# Side-chain preferences of a minibinder against a Flavobacteriales four-helix bundle

A lone phenylalanine is the only aromatic residue in the site considered here, on a four-helix bundle protein from Flavobacteriales. Around it lie isoleucines, a leucine and many polar residues, contributed by the helices, a short loop and the amino terminus.

Target sequence: MSENSIIGQKSFEFAICIVNFYKKFTAEKKEFIISKQIMRSGTSIGANVREALNGQSKADFIHKLSIAQKECDETIYWLELLKATDYIEESEFINLHSGALELLKIIRSIIITSKKNL

Starting binder, 92 residues: SDEDFAVVVKYFILATQMNIKAAQKAAKENPDEAKDYGKLEKGLRALLKKLEAPGPDAADLRKAAEAAKSKLGPIKNPSRFARFLQYVLKTL

Folding the sequences together gives this model.
């Protein structure tokens, strides 16, 4: 079923990138602690976006997007930790990190705009 | 901020364009509903025009989104368009 919102599409596409990263990265690096955190937080962004888009009230919409925003922040933190410890290759870091930052920017802007008329 | 609103407008333009294409496809796939999907497309195009105007205004965008939403009544499977328009209205 195709998503008719850009944020829904981008967050699902990012979740796919995270799952594929997790499968390859754990196989290659045998690192399972930080990788599990990224898998959970990175895929939770899209799950919470979907809940927000399907929610009835503006308050629930803002709440679910705020959770998605926190998951973006967490994902960014874990990626930066992998980079700082030389676990992740530069090009893969840039790809995932920029994807998470883009989602964070969009989600933050939606929340701020929505709160103006709450 | 004005920057945050500009980000929202940018992505609403893209999403409205996607929904216009979806309405066109639905009209072709459901000839018995082609007239009703045509009216929906007109509403979505009116919203798009407001989004693309210089200095878009949230009140005008809400009015255009509500007008597009009002076209959904005769449509048998309106839910994807309803979800999109509610997303617009919940954001604005």
């Amino acid at each position: 079923m195709s998503e008719n919102s850009i944020i829904g599409q981008k967050s699902f596409e990012f979740a796919i990138c995270i799952v594929n990263f997790y499968k390859k990265f754990t196989a290659e690096k045998k690192e399972f602690i930080i990788s599990k955190q990224i898998m959970r937080s990175g895929t939770s962004i899209g799950a919470n976006v979907r809940e927000a888009l399907n929610g009835q009230s503006k308050a629930d919409f803002i709440h679910k997007l705020s959770i998605a925003q926190k998951e973006c922040d967490e994902t960014i933190y874990w990626l930066e930790l992998l980079k700082a410890t030389d676990y992740i290759e530069e090009s893969e870091f840039i790809n995932l990190h920029s994807g998470a930052l883009e989602l964070l920017k969009i989600i933050r802007s939606i929340i701020i705009t929505s709160k103006k008329n709450l | 901020s004005d920057e945050d609103f500009a980000v929202v407008v940018k992505y609403f333009i893209l999403a409205t364009q996607m929904n216009i294409k979806a309405a066109q496809k639905a009209a072709k796939e459901n000839p018995d509903e082609a007239k009703d999907y045509g009216k929906l497309e007109k509403g979505l195009r009116a919203l798009l025009k407001k989004l693309e105007a210089p200095g878009p205004d949230a009140a005008d965008l809400r009015k255009a989104a509500e007008a597009a939403k009002s076209k959904l009544g005769p449509i048998k499977n309106p839910s994807r368009f309803a979800r999109f328009l509610q997303y617009v209205l919940k954001t604005l």

All structures here are computed, and every gain, loss or unchanged result is an estimate rather than a measurement.

In the starting design, binder helix 1 lays Asp4, Val7 and Val8 against target Ser109, and Tyr11, Leu14 and Met18 against target Ile6. Binder helix 4 runs from Arg80, on target Asn4, to Tyr87 and Lys90, which meet the target's phenylalanine, Phe61. Each candidate makes one or more changes to the binder, starting from the best design so far.

1. Tyrosine in place of Arg80, with glutamine in place of Arg83, is predicted to impair binding greatly. Both positions lie on helix 4, where Arg80 rests on target Asn4 and Arg83 only grazes target Asn54. The candidate cannot be placed reliably on the target, so its contacts offer no explanation.

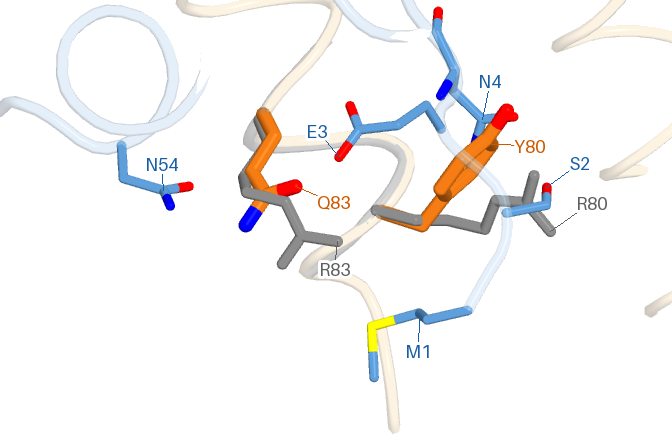
Tyrosine in place of Arg80 and glutamine in place of Arg83, overlaid on the earlier pose near target Glu3, Asn4 and Asn54, with old side chains gray, new ones orange and target residues blue. Each close-up shows one of several predicted models, with close polar atoms joined by dashes; the text goes by what most predictions agree on, which may be fewer bonds.

2. Our model estimates that tyrosine in place of Arg80, alone, sharply diminishes binding. Again no dependable pose emerges. This change is therefore enough to harm the starting design, perhaps because it disturbs the contact with target Asn4.

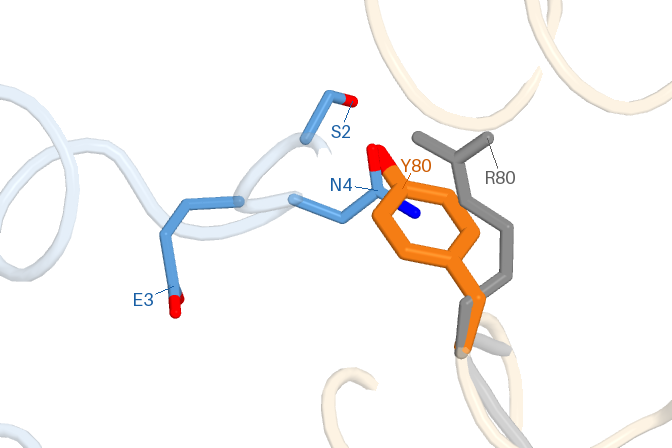
Tyrosine in place of Arg80, overlaid on the earlier pose beside target Ser2, Glu3 and Asn4.

3. With phenylalanine in place of Lys90 and isoleucine in place of Thr91, the modelled hold is far firmer than that of the starting design. Lys90, near the end of helix 4, hydrogen-bonds to the backbone of target Ala52, Leu53 and Gly55. Phenylalanine gives up those bonds and lies against target Ser57, Lys58 and Phe61, plausibly because a flat, nonpolar ring covers this patch well. Ile91 also reaches target Phe61, and binder Gln86 gains a hydrogen bond to the backbone of target Gly55. The comparison cannot separate the two changes, and both are carried forward.

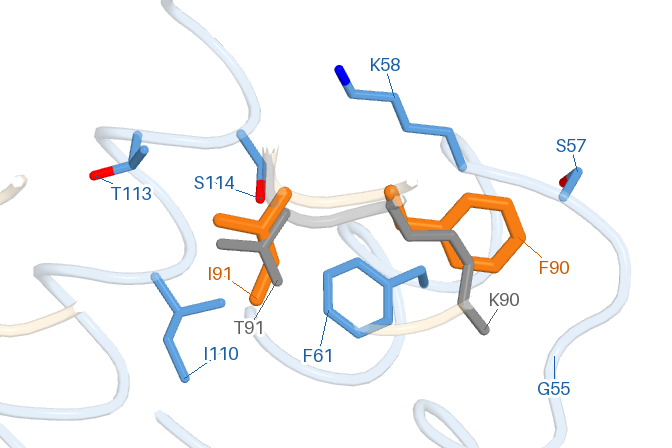
Phenylalanine in place of Lys90 and isoleucine in place of Thr91, with target Ser57, Lys58, Phe61, Ile110 and Thr113.

4. With glutamine in place of Val7, predicted affinity falls steeply. The valine, on helix 1, sits against target Ser109. A longer, polar side chain may fit poorly there, although the new complex is too uncertain to show this.

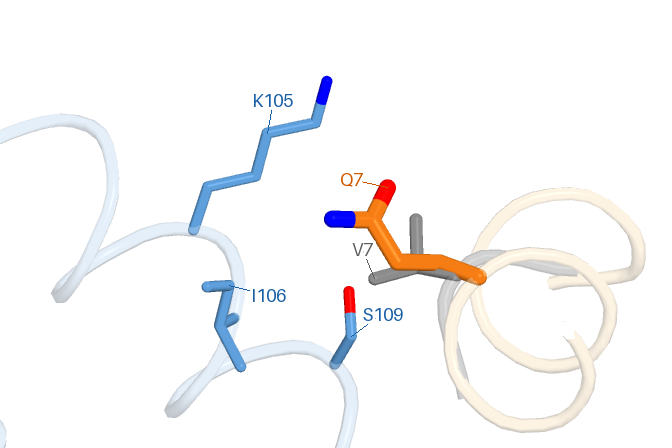
Glutamine in place of Val7, near target Lys105, Ile106 and Ser109.

5. Serine in place of Phe5, phenylalanine in place of Tyr11 and tryptophan in place of Tyr87 together give a large predicted impairment. Beforehand, Phe5 scarcely meets the target, Tyr11 contacts target Ile6, Lys10 and Ile106, and Tyr87 nestles among target Ser5, Ile7, Leu53 and Phe61. The tyrosine changes are the likelier causes, but no trustworthy pose results and none of the three is isolated.

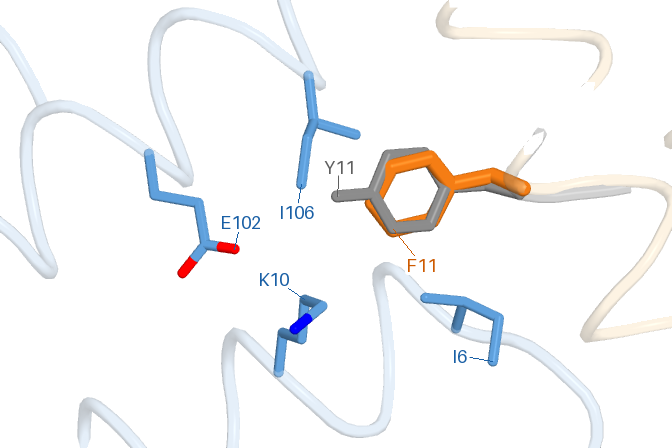
Phenylalanine in place of Tyr11, among target Ile6, Lys10, Glu102 and Ile106.

6. Our model estimates that lysine in place of Asp4, glutamate in place of Arg80 and methionine in place of Phe90 greatly diminish binding. Two charges are reversed at residues that hydrogen-bond across the interface, Asp4 to target Ser109 and Arg80 to the backbone of target Glu3. The binder also loses a ring beside target Phe61. Any of these could explain why no settled arrangement is found.

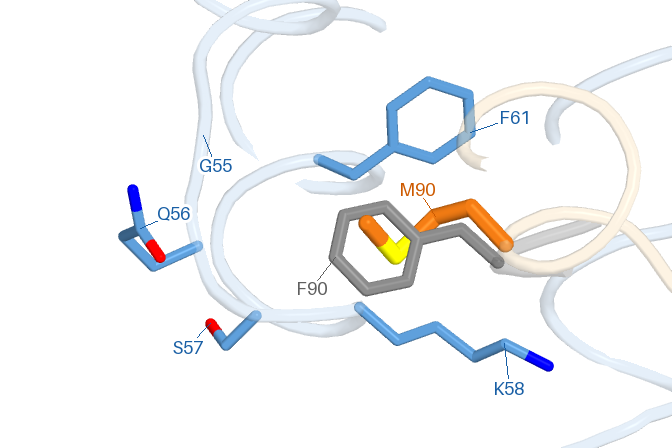
Methionine in place of Phe90, beside target Gly55 to Lys58 and Phe61.

7. With phenylalanine in place of Tyr11, serine in place of Phe90 and histidine in place of Ile91, the computed hold is far looser than that of the best design so far. Phe90 and Ile91 both cover target Phe61, which more polar replacements probably suit less well. The candidate's placement is uncertain, however, and the missing Tyr11 hydroxyl may also matter.

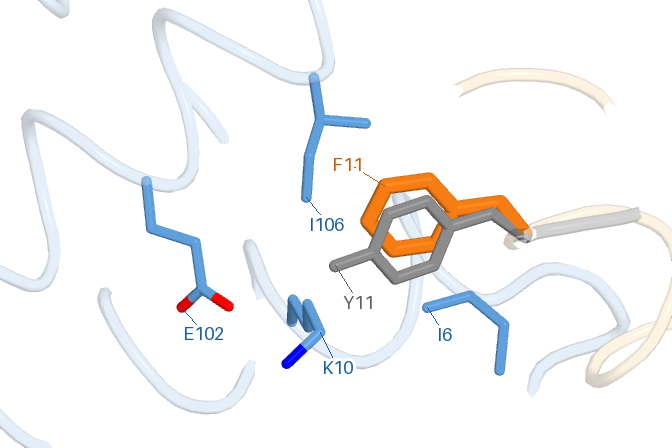
Phenylalanine in place of Tyr11, overlaid on the earlier pose with target Ile6, Lys10, Glu102 and Ile106.

8. With methionine in place of Tyr11, tyrosine in place of Ala15 and isoleucine in place of Phe90, expected affinity falls sharply. Tyr15, on helix 1, spreads over target Asn4, Ser5 and Ile6 and hydrogen-bonds to the target backbone. However, Met11 trades target Ile6, Lys10 and Ile106 for Ile110, while Ile90 keeps target Phe61 but loses the packing against Ser57 and Lys58. Removing the two rings may cost more than the new one supplies.

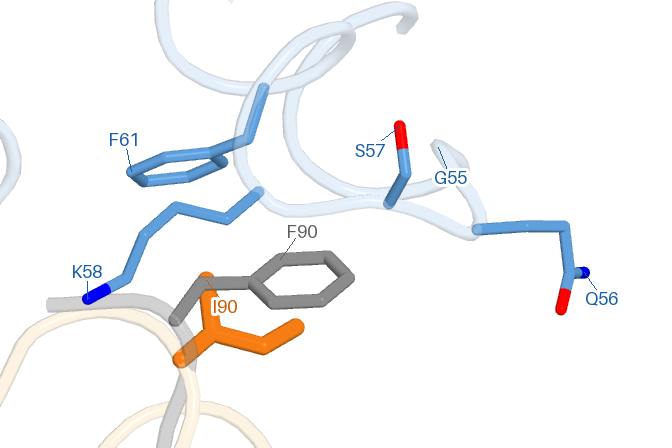
Isoleucine in place of Phe90, near target Ser57, Lys58 and Phe61.

9. Phenylalanine in place of Tyr11, with leucine in place of Phe90, is a large predicted impairment. These apparently mild changes remove a hydroxyl near target Glu102 and a ring against target Phe61, and leave no credible pose. Every candidate with Phe11 so far fares badly, though always alongside other changes.

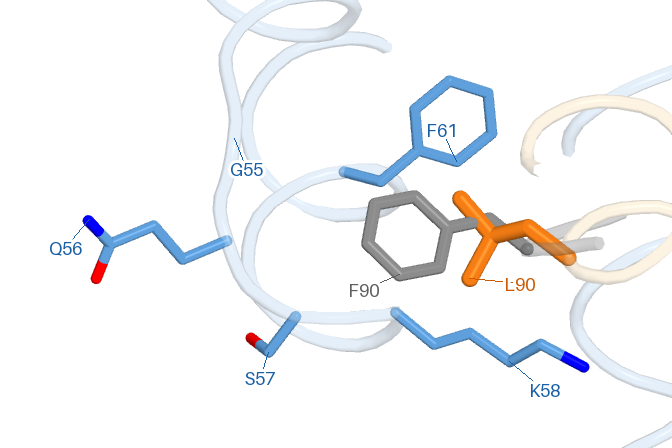
Leucine in place of Phe90, beside target Gly55 to Lys58 and Phe61.

10. Our model estimates that leucine in place of Val8 and aspartate in place of Ala15 leave binding about the same. Leucine meets target Ser109, Ile110 and Thr113, just as valine does. Asp15 adds a hydrogen bond to the backbone of target Ile6, while helix 4 loses contacts with target Glu3, Asn4 and Ser5. Gains and losses may cancel, and neither change is kept.

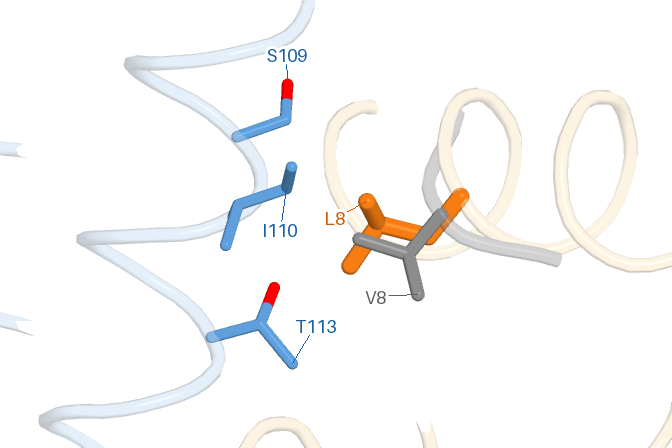
Leucine in place of Val8, with target Ser109, Ile110 and Thr113.

11. Judged against the best design so far, threonine in place of Ile91 gives a firmer predicted hold. The restored threonine gives up target Phe61 but still touches Ile110 and Thr113, and the backbone at binder positions 90 and 91 now hydrogen-bonds to target Ser114. The smaller side chain may let the helix end seat better. The change is kept, leaving Phe90 as the only difference from the start and thus the source of the gain in candidate 3.

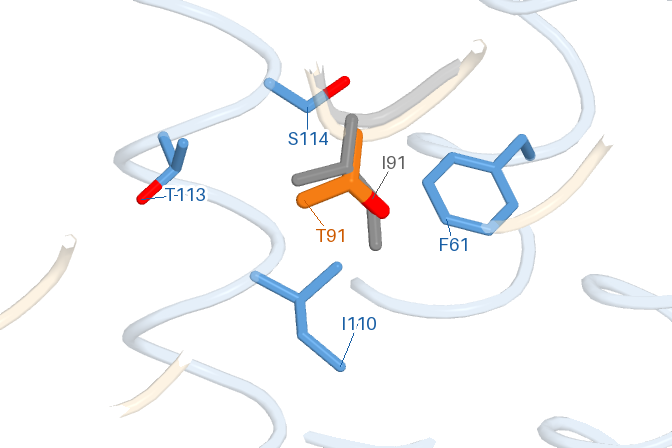
Threonine in place of Ile91, among target Phe61, Ile110, Thr113 and Ser114.

12. With glutamine in place of Met18 and isoleucine in place of Thr91, computed affinity falls. Position 18 exchanges its packing against target Glu3, Asn4 and Ile6 for a hydrogen bond to target Gln9, and the backbone bonds to target Ser114 disappear. Undoing the previous change could account for the decline, so the effect of Gln18 remains unclear.

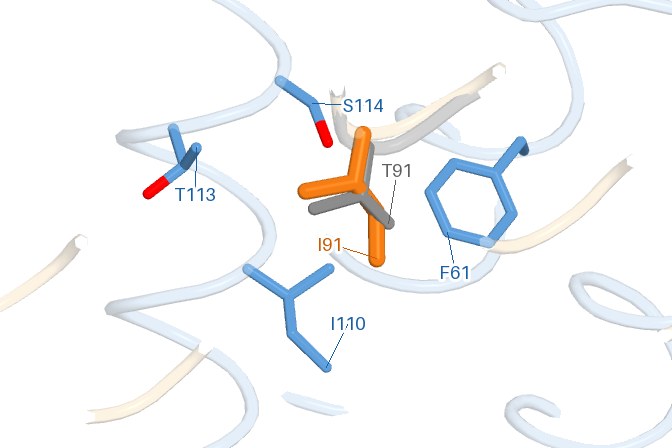
Isoleucine in place of Thr91, among target Phe61, Ile110, Thr113 and Ser114.

13. Leucine in place of Asn19, histidine in place of Phe90 and asparagine in place of Thr91 amount to a severe predicted impairment. Leucine's side chain cannot reproduce the hydrogen bond from Asn19 to the backbone of target Asn4, and the other changes bring more polar groups toward target Phe61 and Ile110. Both explanations remain conjectural because the binding mode is unresolved.

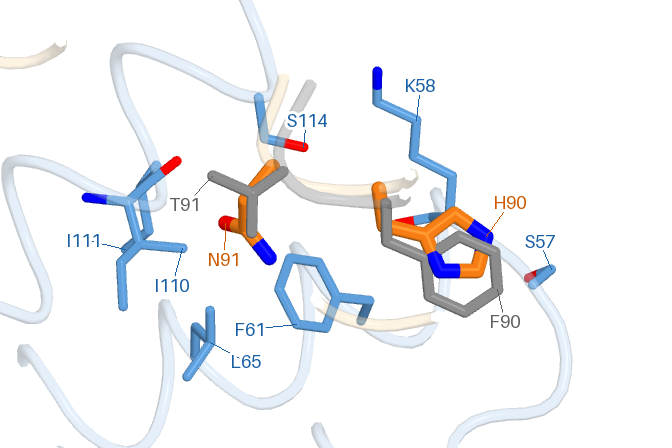
Histidine in place of Phe90 and asparagine in place of Thr91, overlaid on the earlier pose near target Lys58, Phe61, Ile110 and Ser114.

14. Our model estimates that lysine in place of Phe84, glutamate in place of Gln86 and tryptophan in place of Phe90 strongly diminish binding. Lys84 still touches target Asn4, and Trp90 spans target Gly55 to Lys58 as well as Phe61. Glu86, however, loses the hydrogen bonds to the backbone of target Leu53 and Gly55, presumably because a carboxylate cannot donate them as an amide does. Binder Asn19 and Arg80 also lose hydrogen bonds. Broader contact at one position evidently does not ensure a better design.

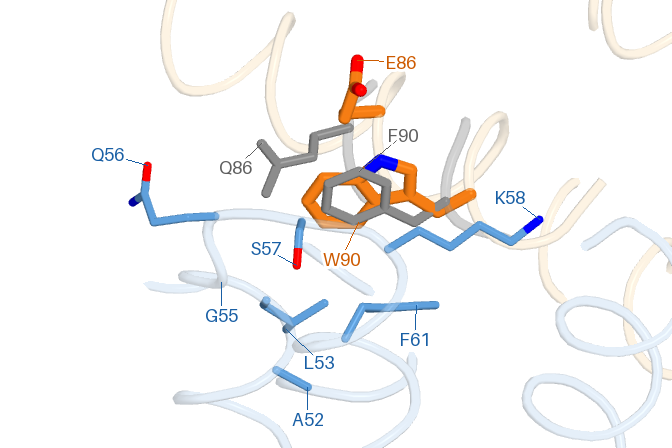
Tryptophan in place of Phe90 and glutamate in place of Gln86, with target Leu53, Gly55 to Lys58 and Phe61.

15. With serine in place of Ala15, tyrosine in place of Arg80 and glutamine in place of Arg83, the modelled hold is firmer than that of the best design so far. Ser15 adds a hydrogen bond to the backbone of target Ile6. Tyr80 preserves the arginine's hydrogen bonds and lies against target Glu3 as well as Asn4. Gln83 replaces glancing contacts with hydrogen bonds to target Asn4 and Asn54, natural partners for an amide, and rests on target Leu53. All three changes are kept. The same pair at positions 80 and 83 fares badly in candidate 1, so its effect appears to depend on Phe90, Ser15 or both.

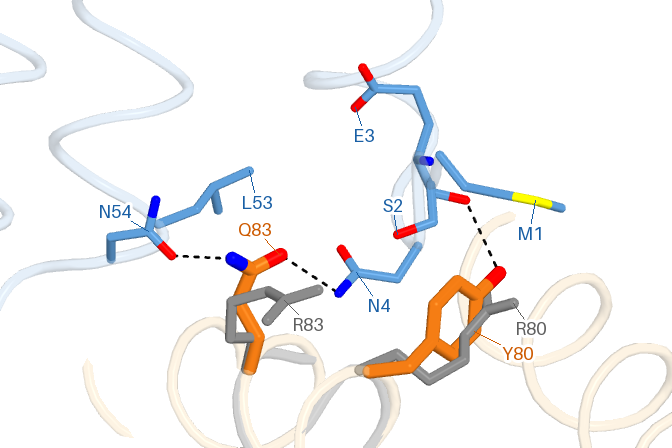
Tyrosine in place of Arg80 and glutamine in place of Arg83, with target Glu3, Asn4, Leu53 and Asn54.

16. With aspartate in place of Arg62, predicted affinity falls greatly. This helix 3 residue has no persistent contact with the target, and the candidate has no reliable pose, so contacts do not explain the result. The charge reversal might disturb the binder's own fold.

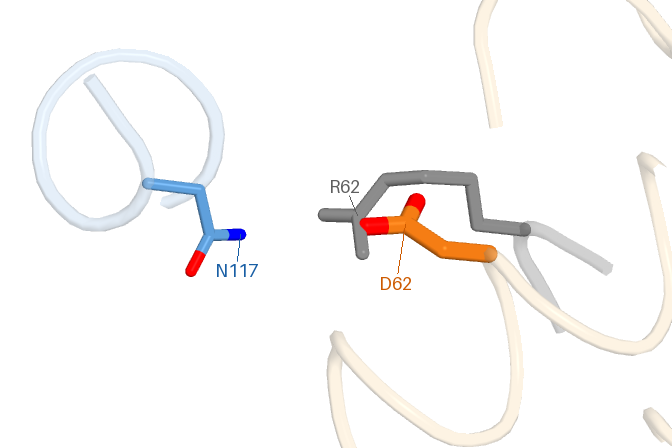
Aspartate in place of Arg62, overlaid on the earlier pose with target Asn117.

The best design overall is candidate 15, which has a confidently modelled interface and is predicted to bind far better than the start. It differs from the starting binder by Ser15, Tyr80, Gln83 and Phe90.

Final binder: SDEDFAVVVKYFILSTQMNIKAAQKAAKENPDEAKDYGKLEKGLRALLKKLEAPGPDAADLRKAAEAAKSKLGPIKNPSYFAQFLQYVLFTL

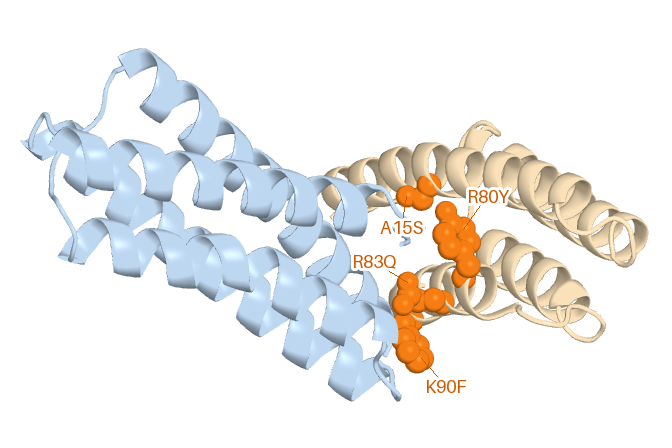
The final complex, with the target pale blue, the binder pale orange and the side chains that differ from the start as orange spheres.

Against this target, the predictions most clearly favor phenylalanine at binder position 90, facing target Phe61, followed by threonine at 91, where the backbone bonds to target Ser114. The favored design retains Tyr11 and Tyr87 against the target's isoleucines, Asp4 and a compact Val7 at target Ser109, and nonpolar residues at positions 8, 14 and 18. Toward the target's exposed backbone and asparagines, it presents neutral hydrogen-bonding side chains: Ser15, Asn19, Tyr80, Gln83 and Gln86. Of these, Ser15, Tyr80 and Gln83 are supported only as a group, with Phe90 present.

The predictions disfavor glutamine at position 7, aspartate at 62, isoleucine rather than threonine at 91, and tyrosine at 80 in the otherwise unchanged starting binder. Every candidate that replaces Tyr11 or Phe90, or introduces a new charge on helix 4, is also expected to bind far worse, although those changes are tested only in combination.